# Side-chain changes in an antibody against pullulanase

The target is a pullulanase from Bacillales, an enzyme that debranches starch, and the chain shown may be just one domain of it. The binder is an antibody Fv.

Target: MLAISSYTVEQIRDPFGIIAGNRYEFMINLEIPEEDELYSENGVSVRAVVKEADGEVSIVTYDVMETTTQRILEFDLEDDEEEELAAFCKEHLPEG

Starting binder: VH: EVQLVESGGGLVQPGGSLRLSCAASGFLVRYYYIHWVRQAPGKGLEWVASINHDFDFTSYADSVKGRFTISADTSKNTAYLQMNSLRAEDTAVYYCARIHNNGFGYWGQGTLVTVSS VL: DIQMTQSPSSLSASVGDRVTITCRASQSVNKYFAWYQQKPGKAPKLLIYSIDSLESGVPSRFSGSRSGTDFTLTISSLQPEDFATYYCQQEGNYLATFGQGTKVEIK

The two are predicted to dock like this:
Amino acid sequence: MLAISSYTVEQIRDPFGIIAGNRYEFMINLEIPEEDELYSENGVSVRAVVKEADGEVSIVTYDVMETTTQRILEFDLEDDEEEELAAFCKEHLPEG
Amino acid sequence: EVQLVESGGGLVQPGGSLRLSCAASGFLVRYYYIHWVRQAPGKGLEWVASINHDFDFTSYADSVKGRFTISADTSKNTAYLQMNSLRAEDTAVYYCARIHNNGFGYWGQGTLVTVSS
Amino acid sequence: DIQMTQSPSSLSASVGDRVTITCRASQSVNKYFAWYQQKPGKAPKLLIYSIDSLESGVPSRFSGSRSGTDFTLTISSLQPEDFATYYCQQEGNYLATFGQGTKVEIK
């Protein structure tokens, strides 16, 4: 279960219509307990690019990173955490 | 925070070449349209070229086709404008810009290119 | 290629005046139409996107509208800080095009 503290989102605009659907870039700050292997004193964030078509949201790619340094952490989210991430992004899409 | 920083401008003779860089931070260059826009001294804005790396898309103004090449290096989060066969009319401040909303919402500070004997 | 013709090329106005700048597209454009303000020595600043939407931080005295292929930027009550050059711009058909600019001077 992801403990999300804050986020930002921007729609990736496609004025030339090269791809179908919509894409968004999320930067999501997490709260990680000190005992967790993912913990970092620099904070932990997920940068995610998601796509939306016909109300369906899926993750194109993501990176787990330190918040302050933006250093990529070599961690993969579990399947249920990826589902939680996609659901969060779906609920927080900007109106356009 | 989103930032764009242009570099590589300078003085070059006609027929010469320069490569401009647009170093980006606060976003991943590979997923966004990046544009080059130039402005000759005392003149208006002229769009030059656009790239979206993830879409494998580039486009150019007629005035620069065949002479300029836009590219991106995703590992350096940087876009480039390779300018060949430079002419006096290419003298301008060159800006890179990123789309934000449905317009060019983020701009760099510009880099001056002077093409003169 | 779409041509963007701005008028006037320059204008003089007093503080408090209503200012209107027009941009005509040579063919139909979609909603990817924007207005920019540029002050000397500075990069352009996005004012209006999607024809009539104000960018964050832009005063409400600025507005955009469209009638067919004619686009209008209006400053309802000109302020001293609005002395600048204004550009229209469209994106479409794999190209972007700016108008030639309108310089607004204080009378």

Binder residues carry H: or L: for the heavy or light chain and are numbered sequentially along each chain, not by an antibody scheme. Target residues have no prefix.

The site centers on a loop containing I12, R13, D14, P15, F16, I18 and I19. Neighboring strands supply the charged E10, R23, E25 and R47, along with V49 and T61.

Every complex here is a computed model, and every binding outcome is a prediction rather than a measurement. Each mutant is made from and compared with the template, the best design up to that point.

## H:I99L/H:N101Q/L:Y94F

In the starting design, H:I99 lies against R13 and P15, H:N101 has a backbone hydrogen bond with R13, and L:Y94 rests on F16 and I18. Together the changes are predicted to strengthen binding greatly, and this mutant becomes the template.

H:L99 and L:F94 keep the same partners, H:Q101 hydrogen-bonds to R13, and H:F55 gains contact with R23. These conservative changes probably refine the fit around the loop, though none can be credited individually.

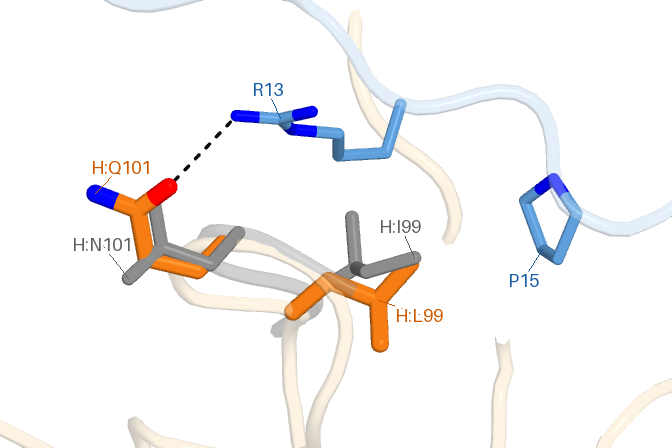
H:I99L and H:N101Q beside R13 and P15, with old side chains gray, new ones orange and target residues blue. In every panel, a dashed line is a polar contact in that particular model; only those that persist from model to model count as bonds in the text.

## H:Y33M/L:Y32W/L:F94Y

H:Y33 spans R13 through F16 and hydrogen-bonds to D14. L:Y32 contacts P15, and L:F94 covers F16 and I18. The mutant ranks far lower.

H:M33 reaches only F16 and I18. L:W32 still meets P15, while L:Y94 touches I18 and forms a backbone hydrogen bond with F16. Methionine has neither tyrosine's flat ring nor its hydroxyl, so losing the grip on D14 and its neighbors is a plausible cause.

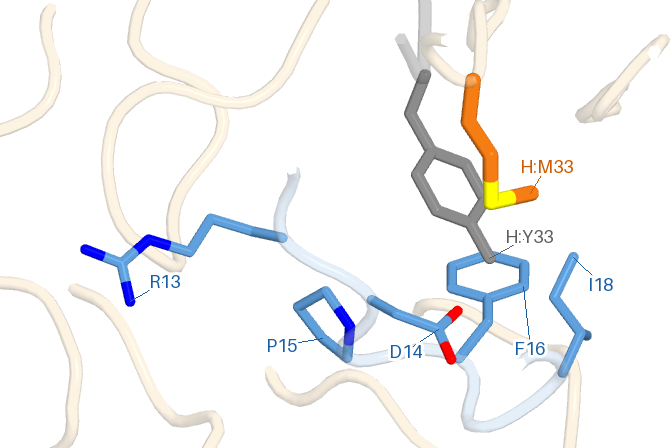
H:Y33M with R13, D14, P15, F16 and I18.

## H:S50T/H:L99T/L:L95I

H:S50 and L:L95 only graze F16, whereas H:L99 sits against R13 and P15. Predicted affinity falls sharply.

H:T99 keeps R13 but loses P15, H:T50 has no lasting contact, and L:I95 remains marginal. L:F94 also loses I18. Threonine may be too short and polar to cover the proline ring as leucine and isoleucine do, although the other changes could contribute.

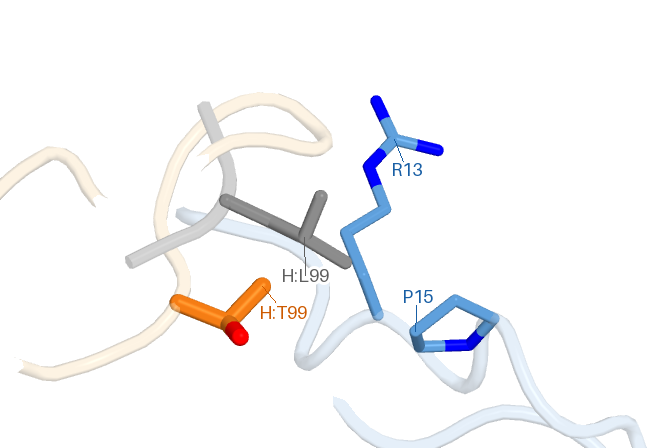
H:L99T with R13 and P15.

## H:Y32D/H:Q101N/L:G92M

H:Y32 lies over E10, I12 and E25 and hydrogen-bonds to E25. H:Q101 bonds to R13, and L:G92 skims P15 and F16. This combination is predicted to be very harmful.

The binder shifts, and H:Y33 loses D14. H:N101 makes a backbone hydrogen bond with E10, and H:D32 sits close to E25, while L:M92 finds no steady partner. Putting a negative charge beside a glutamate, where a hydrogen-bonding ring had been, probably accounts for part of the loss.

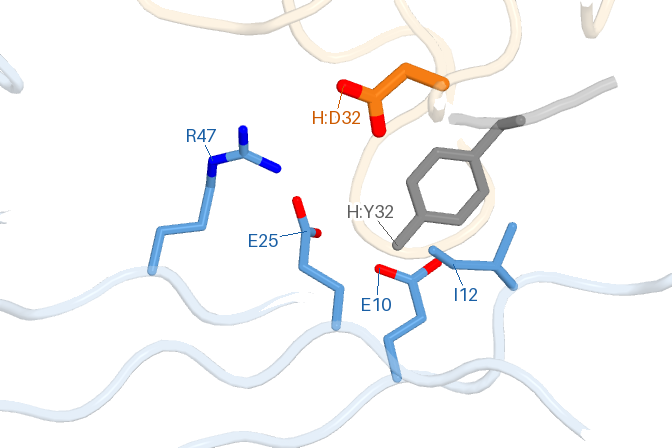
H:Y32D with E10, I12, E25 and R47.

## H:N102D

H:N102 rests against R13 and hydrogen-bonds to it. Aspartate here is predicted to weaken binding.

H:D102 forms a salt bridge with R13, and H:D54 forms one with R23, so the contacts do not explain the decline. One possibility is that stripping water from a carboxylate costs more than the ion pair repays.

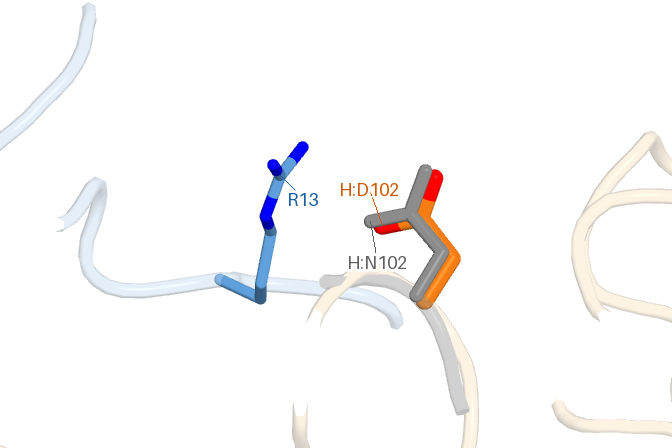
H:N102D with R13.

## H:S50N

H:S50 sits at the edge of F16, scarcely in contact. The asparagine mutant ranks lower.

H:N50 comes no closer to engaging F16, while H:F55 loses R23 and H:L99 loses R13. A larger side chain may disturb its neighbors here, which would also fit the earlier mutant containing threonine.

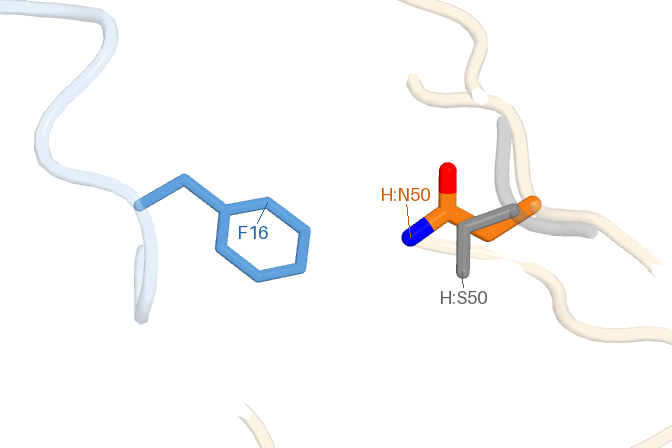
H:S50N with F16.

## L:E91D

L:E91 lies against P15 and F16. When it is shortened to aspartate, predicted affinity falls.

L:D91 trades those contacts for a salt bridge with R13. Other residues pick up F16 and E10, but L:Y32 loses P15, L:F94 loses I18, and H:Q101 loses its bond to R13. Glutamate's extra methylene probably helps cover the loop in a way that charge alone cannot.

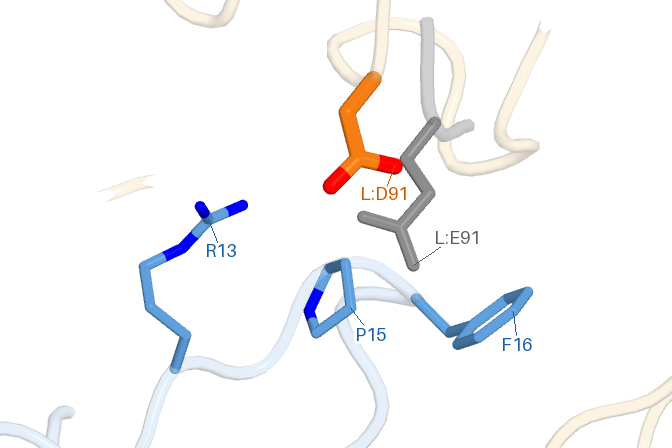
L:E91D with R13, P15 and F16.

## H:Y32F/H:Q101D/L:F94G

These changes remove the H:Y32 hydroxyl that bonds to E25, replace the H:Q101 amide that bonds to R13, and delete the L:F94 ring over F16 and I18. They are predicted to weaken binding severely.

The model cannot place this mutant reliably, so there are no new contacts to interpret. Giving up polar and hydrophobic contacts at once may simply leave too little to hold the pose.

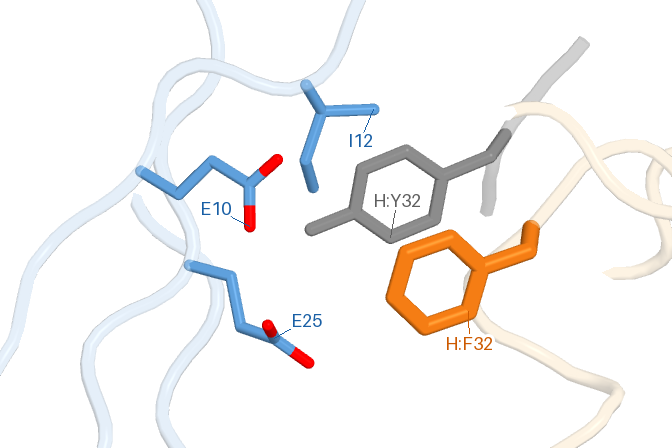
H:Y32F with E10, I12 and E25.

## H:L28T/H:Y31W/L:F94L

H:L28 leans on R47, H:Y31 on V49 and T61, and L:F94 on F16 and I18. The mutant ranks below the template.

H:T28 hydrogen-bonds to E25 and R47, and H:W31 extends to V60. However, L:L94 holds only F16, H:F55 loses D14, and H:N102 no longer rests on R13. Gains on the strands may fail to offset a poorer fit at the loop, but no single change can be blamed.

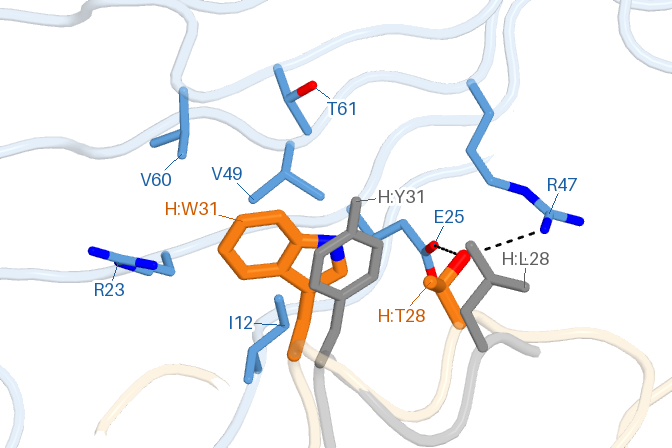
H:Y31W and H:L28T with I12, R23, E25, R47, V49, V60 and T61.

## H:Y31T/H:Y33N/L:F94S

H:Y31 covers V49 and T61, H:Y33 covers R13 through F16, and L:F94 covers F16 and I18. With small polar residues in their place, predicted affinity drops steeply.

No dependable binding arrangement emerges. The likely reason is that the rings supply much of the buried surface, though their separate shares are unknown.

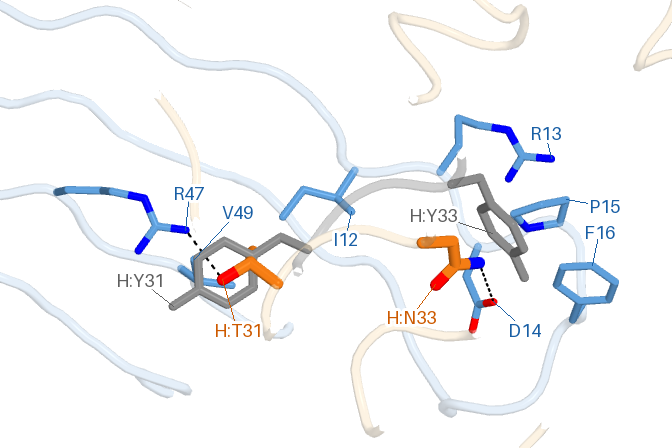
H:Y33N and H:Y31T with I12, R13, D14, P15, F16, R47 and V49.

## H:H35L/H:S50I/H:H100N

All three original residues are at the fringe of contact, H:H35 and H:S50 near F16 and H:H100 near E10. Changing them is predicted to be strongly harmful.

H:I50 now presses on F16, H:L35 has no steady contact, and H:N100 stays peripheral. R13 loses interactions with H:Y33 and H:Q101 and gains them with L:Y32 and L:E91. Residues with little target contact may still matter by supporting the binder's loops.

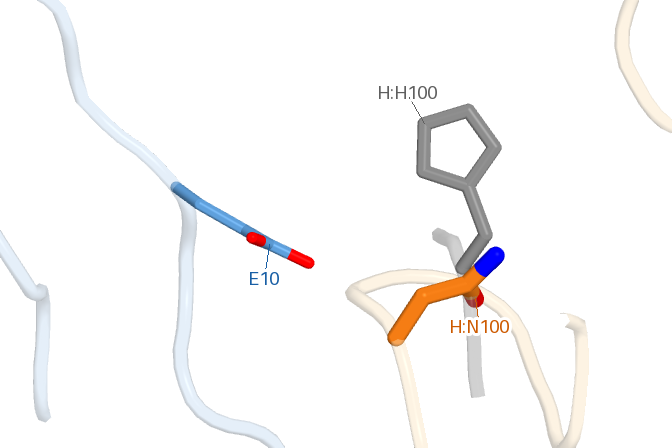
H:H100N with E10.

## H:R98K

H:R98 forms a salt bridge with E10. Lysine is predicted to be harmless, ranking about the same, and the template keeps arginine.

H:K98 preserves the bridge, while H:S50 gains contact with F16 and H:D54 pairs with R23. Either long, positive side chain seems able to serve E10.

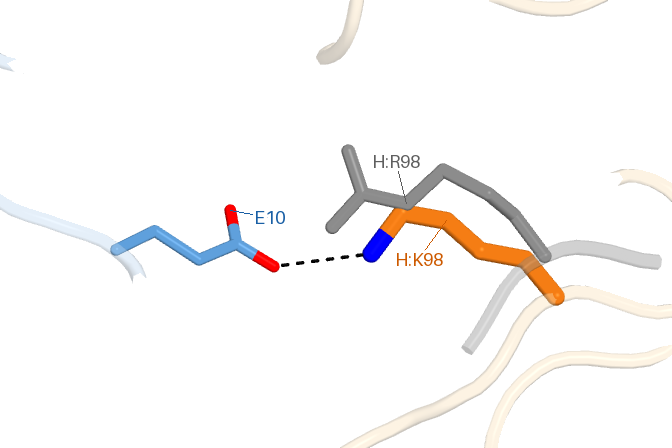
H:R98K with E10.

## H:S50D/H:F55M/L:Y32F

H:S50 brushes F16, H:F55 nestles among D14, I18, I19 and R23, and L:Y32 touches P15. This mutant ranks much lower.

The binder adopts a different pose, in which none of the new residues keeps a steady contact. Losing the H:F55 ring or placing a charge near F16 could each unsettle the original arrangement.

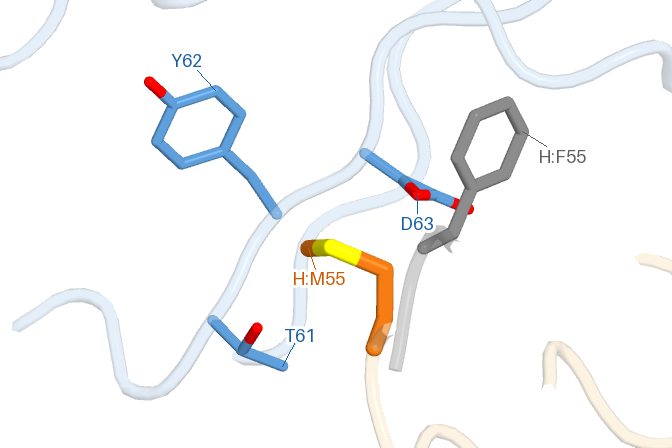
H:F55M with T61, Y62 and D63, with the old binder laid onto the new pose.

## H:L28N

H:L28 rests against R47. Asparagine is predicted to strengthen binding, and this mutant becomes the template.

H:N28 itself makes no steady contact. Elsewhere, H:S50 and H:S59 engage F16 and H:D54 pairs with R23, while H:Q101 loses its bond to R13, H:N102 stops resting on R13, and L:Y32 leaves P15. Similar gains occur in lower-ranked mutants, so they do not settle the cause. A polar residue may suit these charged surroundings better than leucine, though the earlier threonine, introduced with other changes, cannot confirm that.

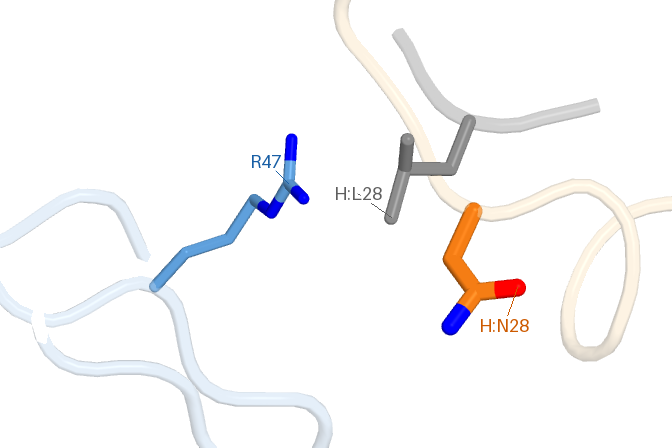
H:L28N with R47.

## H:G26L

H:G26 hydrogen-bonds to R47 through its backbone. Leucine here is predicted to be harmful.

H:L26 touches Q70 instead, and H:S50 and H:S59 lose F16, although H:Q101, L:Y32 and L:F94 recover earlier contacts. Glycine may permit a backbone shape that reaches R47 and that leucine cannot easily adopt.

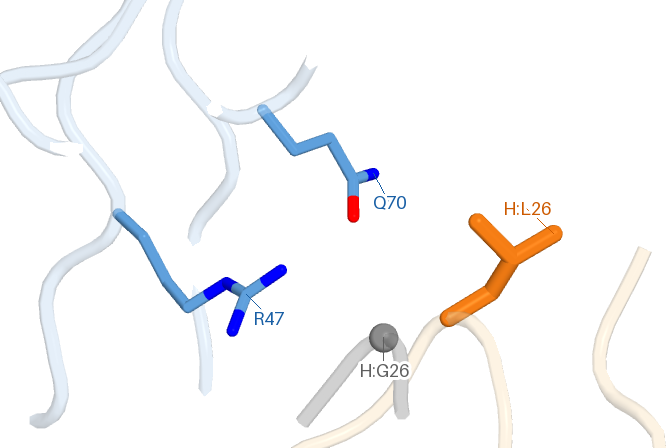
H:G26L with R47 and Q70.

## L:F94N

In this template, L:F94 lies against F16. Predicted affinity falls with asparagine.

L:N94 only skims F16 and I18. L:E91 loses the salt bridge to R13 that it has in this template, and H:S59 loses F16, while H:Q101 and H:N102 regain R13. A small amide is probably poor cover for this hydrophobic patch, consistent with the lower ranks of the mutants carrying glycine, serine or leucine here.

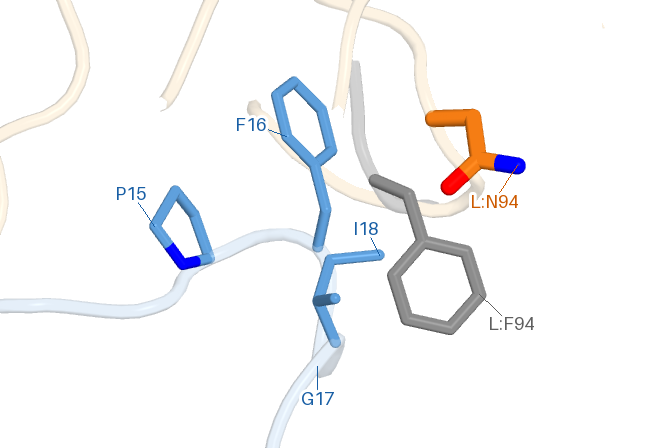
L:F94N with P15, F16, G17 and I18.

## The resulting design

The best design overall carries H:L28N/H:I99L/H:N101Q/L:Y94F. It ranks far above the starting binder, and its interface is modeled with confidence.

Final binder: VH: EVQLVESGGGLVQPGGSLRLSCAASGFNVRYYYIHWVRQAPGKGLEWVASINHDFDFTSYADSVKGRFTISADTSKNTAYLQMNSLRAEDTAVYYCARLHQNGFGYWGQGTLVTVSS VL: DIQMTQSPSSLSASVGDRVTITCRASQSVNKYFAWYQQKPGKAPKLLIYSIDSLESGVPSRFSGSRSGTDFTLTISSLQPEDFATYYCQQEGNFLATFGQGTKVEIK

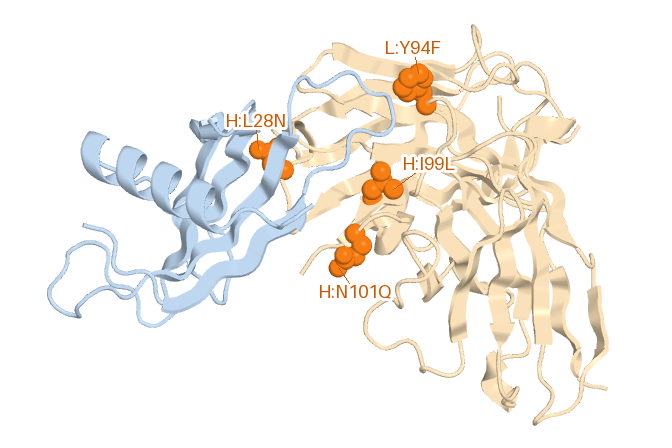
The whole final complex, with the target pale blue, the binder pale orange and side chains that differ from the start as orange spheres.

## What this target wants from a binder

The predictions favor aromatic and aliphatic cover over the loop from R13 to I19. H:Y33 spans it and bonds to D14, H:L99 covers R13 and P15, H:F55 meets I18 and I19, and H:F57 and L:F94 lie against F16. On the strands, H:Y31 covers V49, V60 and T61, and H:Y32 offers a hydrogen bond to E25. Apart from L:F94, support for these residues comes from modeled contacts and combined changes.

Around that core, the models favor a positive residue at H:98 for E10, glutamate at L:91 for P15 and R13, and neutral asparagine at H:102. H:D54 pairs with R23. Small residues are preferred at H:26 and H:50, and asparagine outranks leucine at H:28.

The predictions argue against shrinking the interface rings, placing an acid beside E25, crowding H:50, or adding a salt bridge to R13 at the expense of close fit. A new contact does not by itself raise predicted affinity.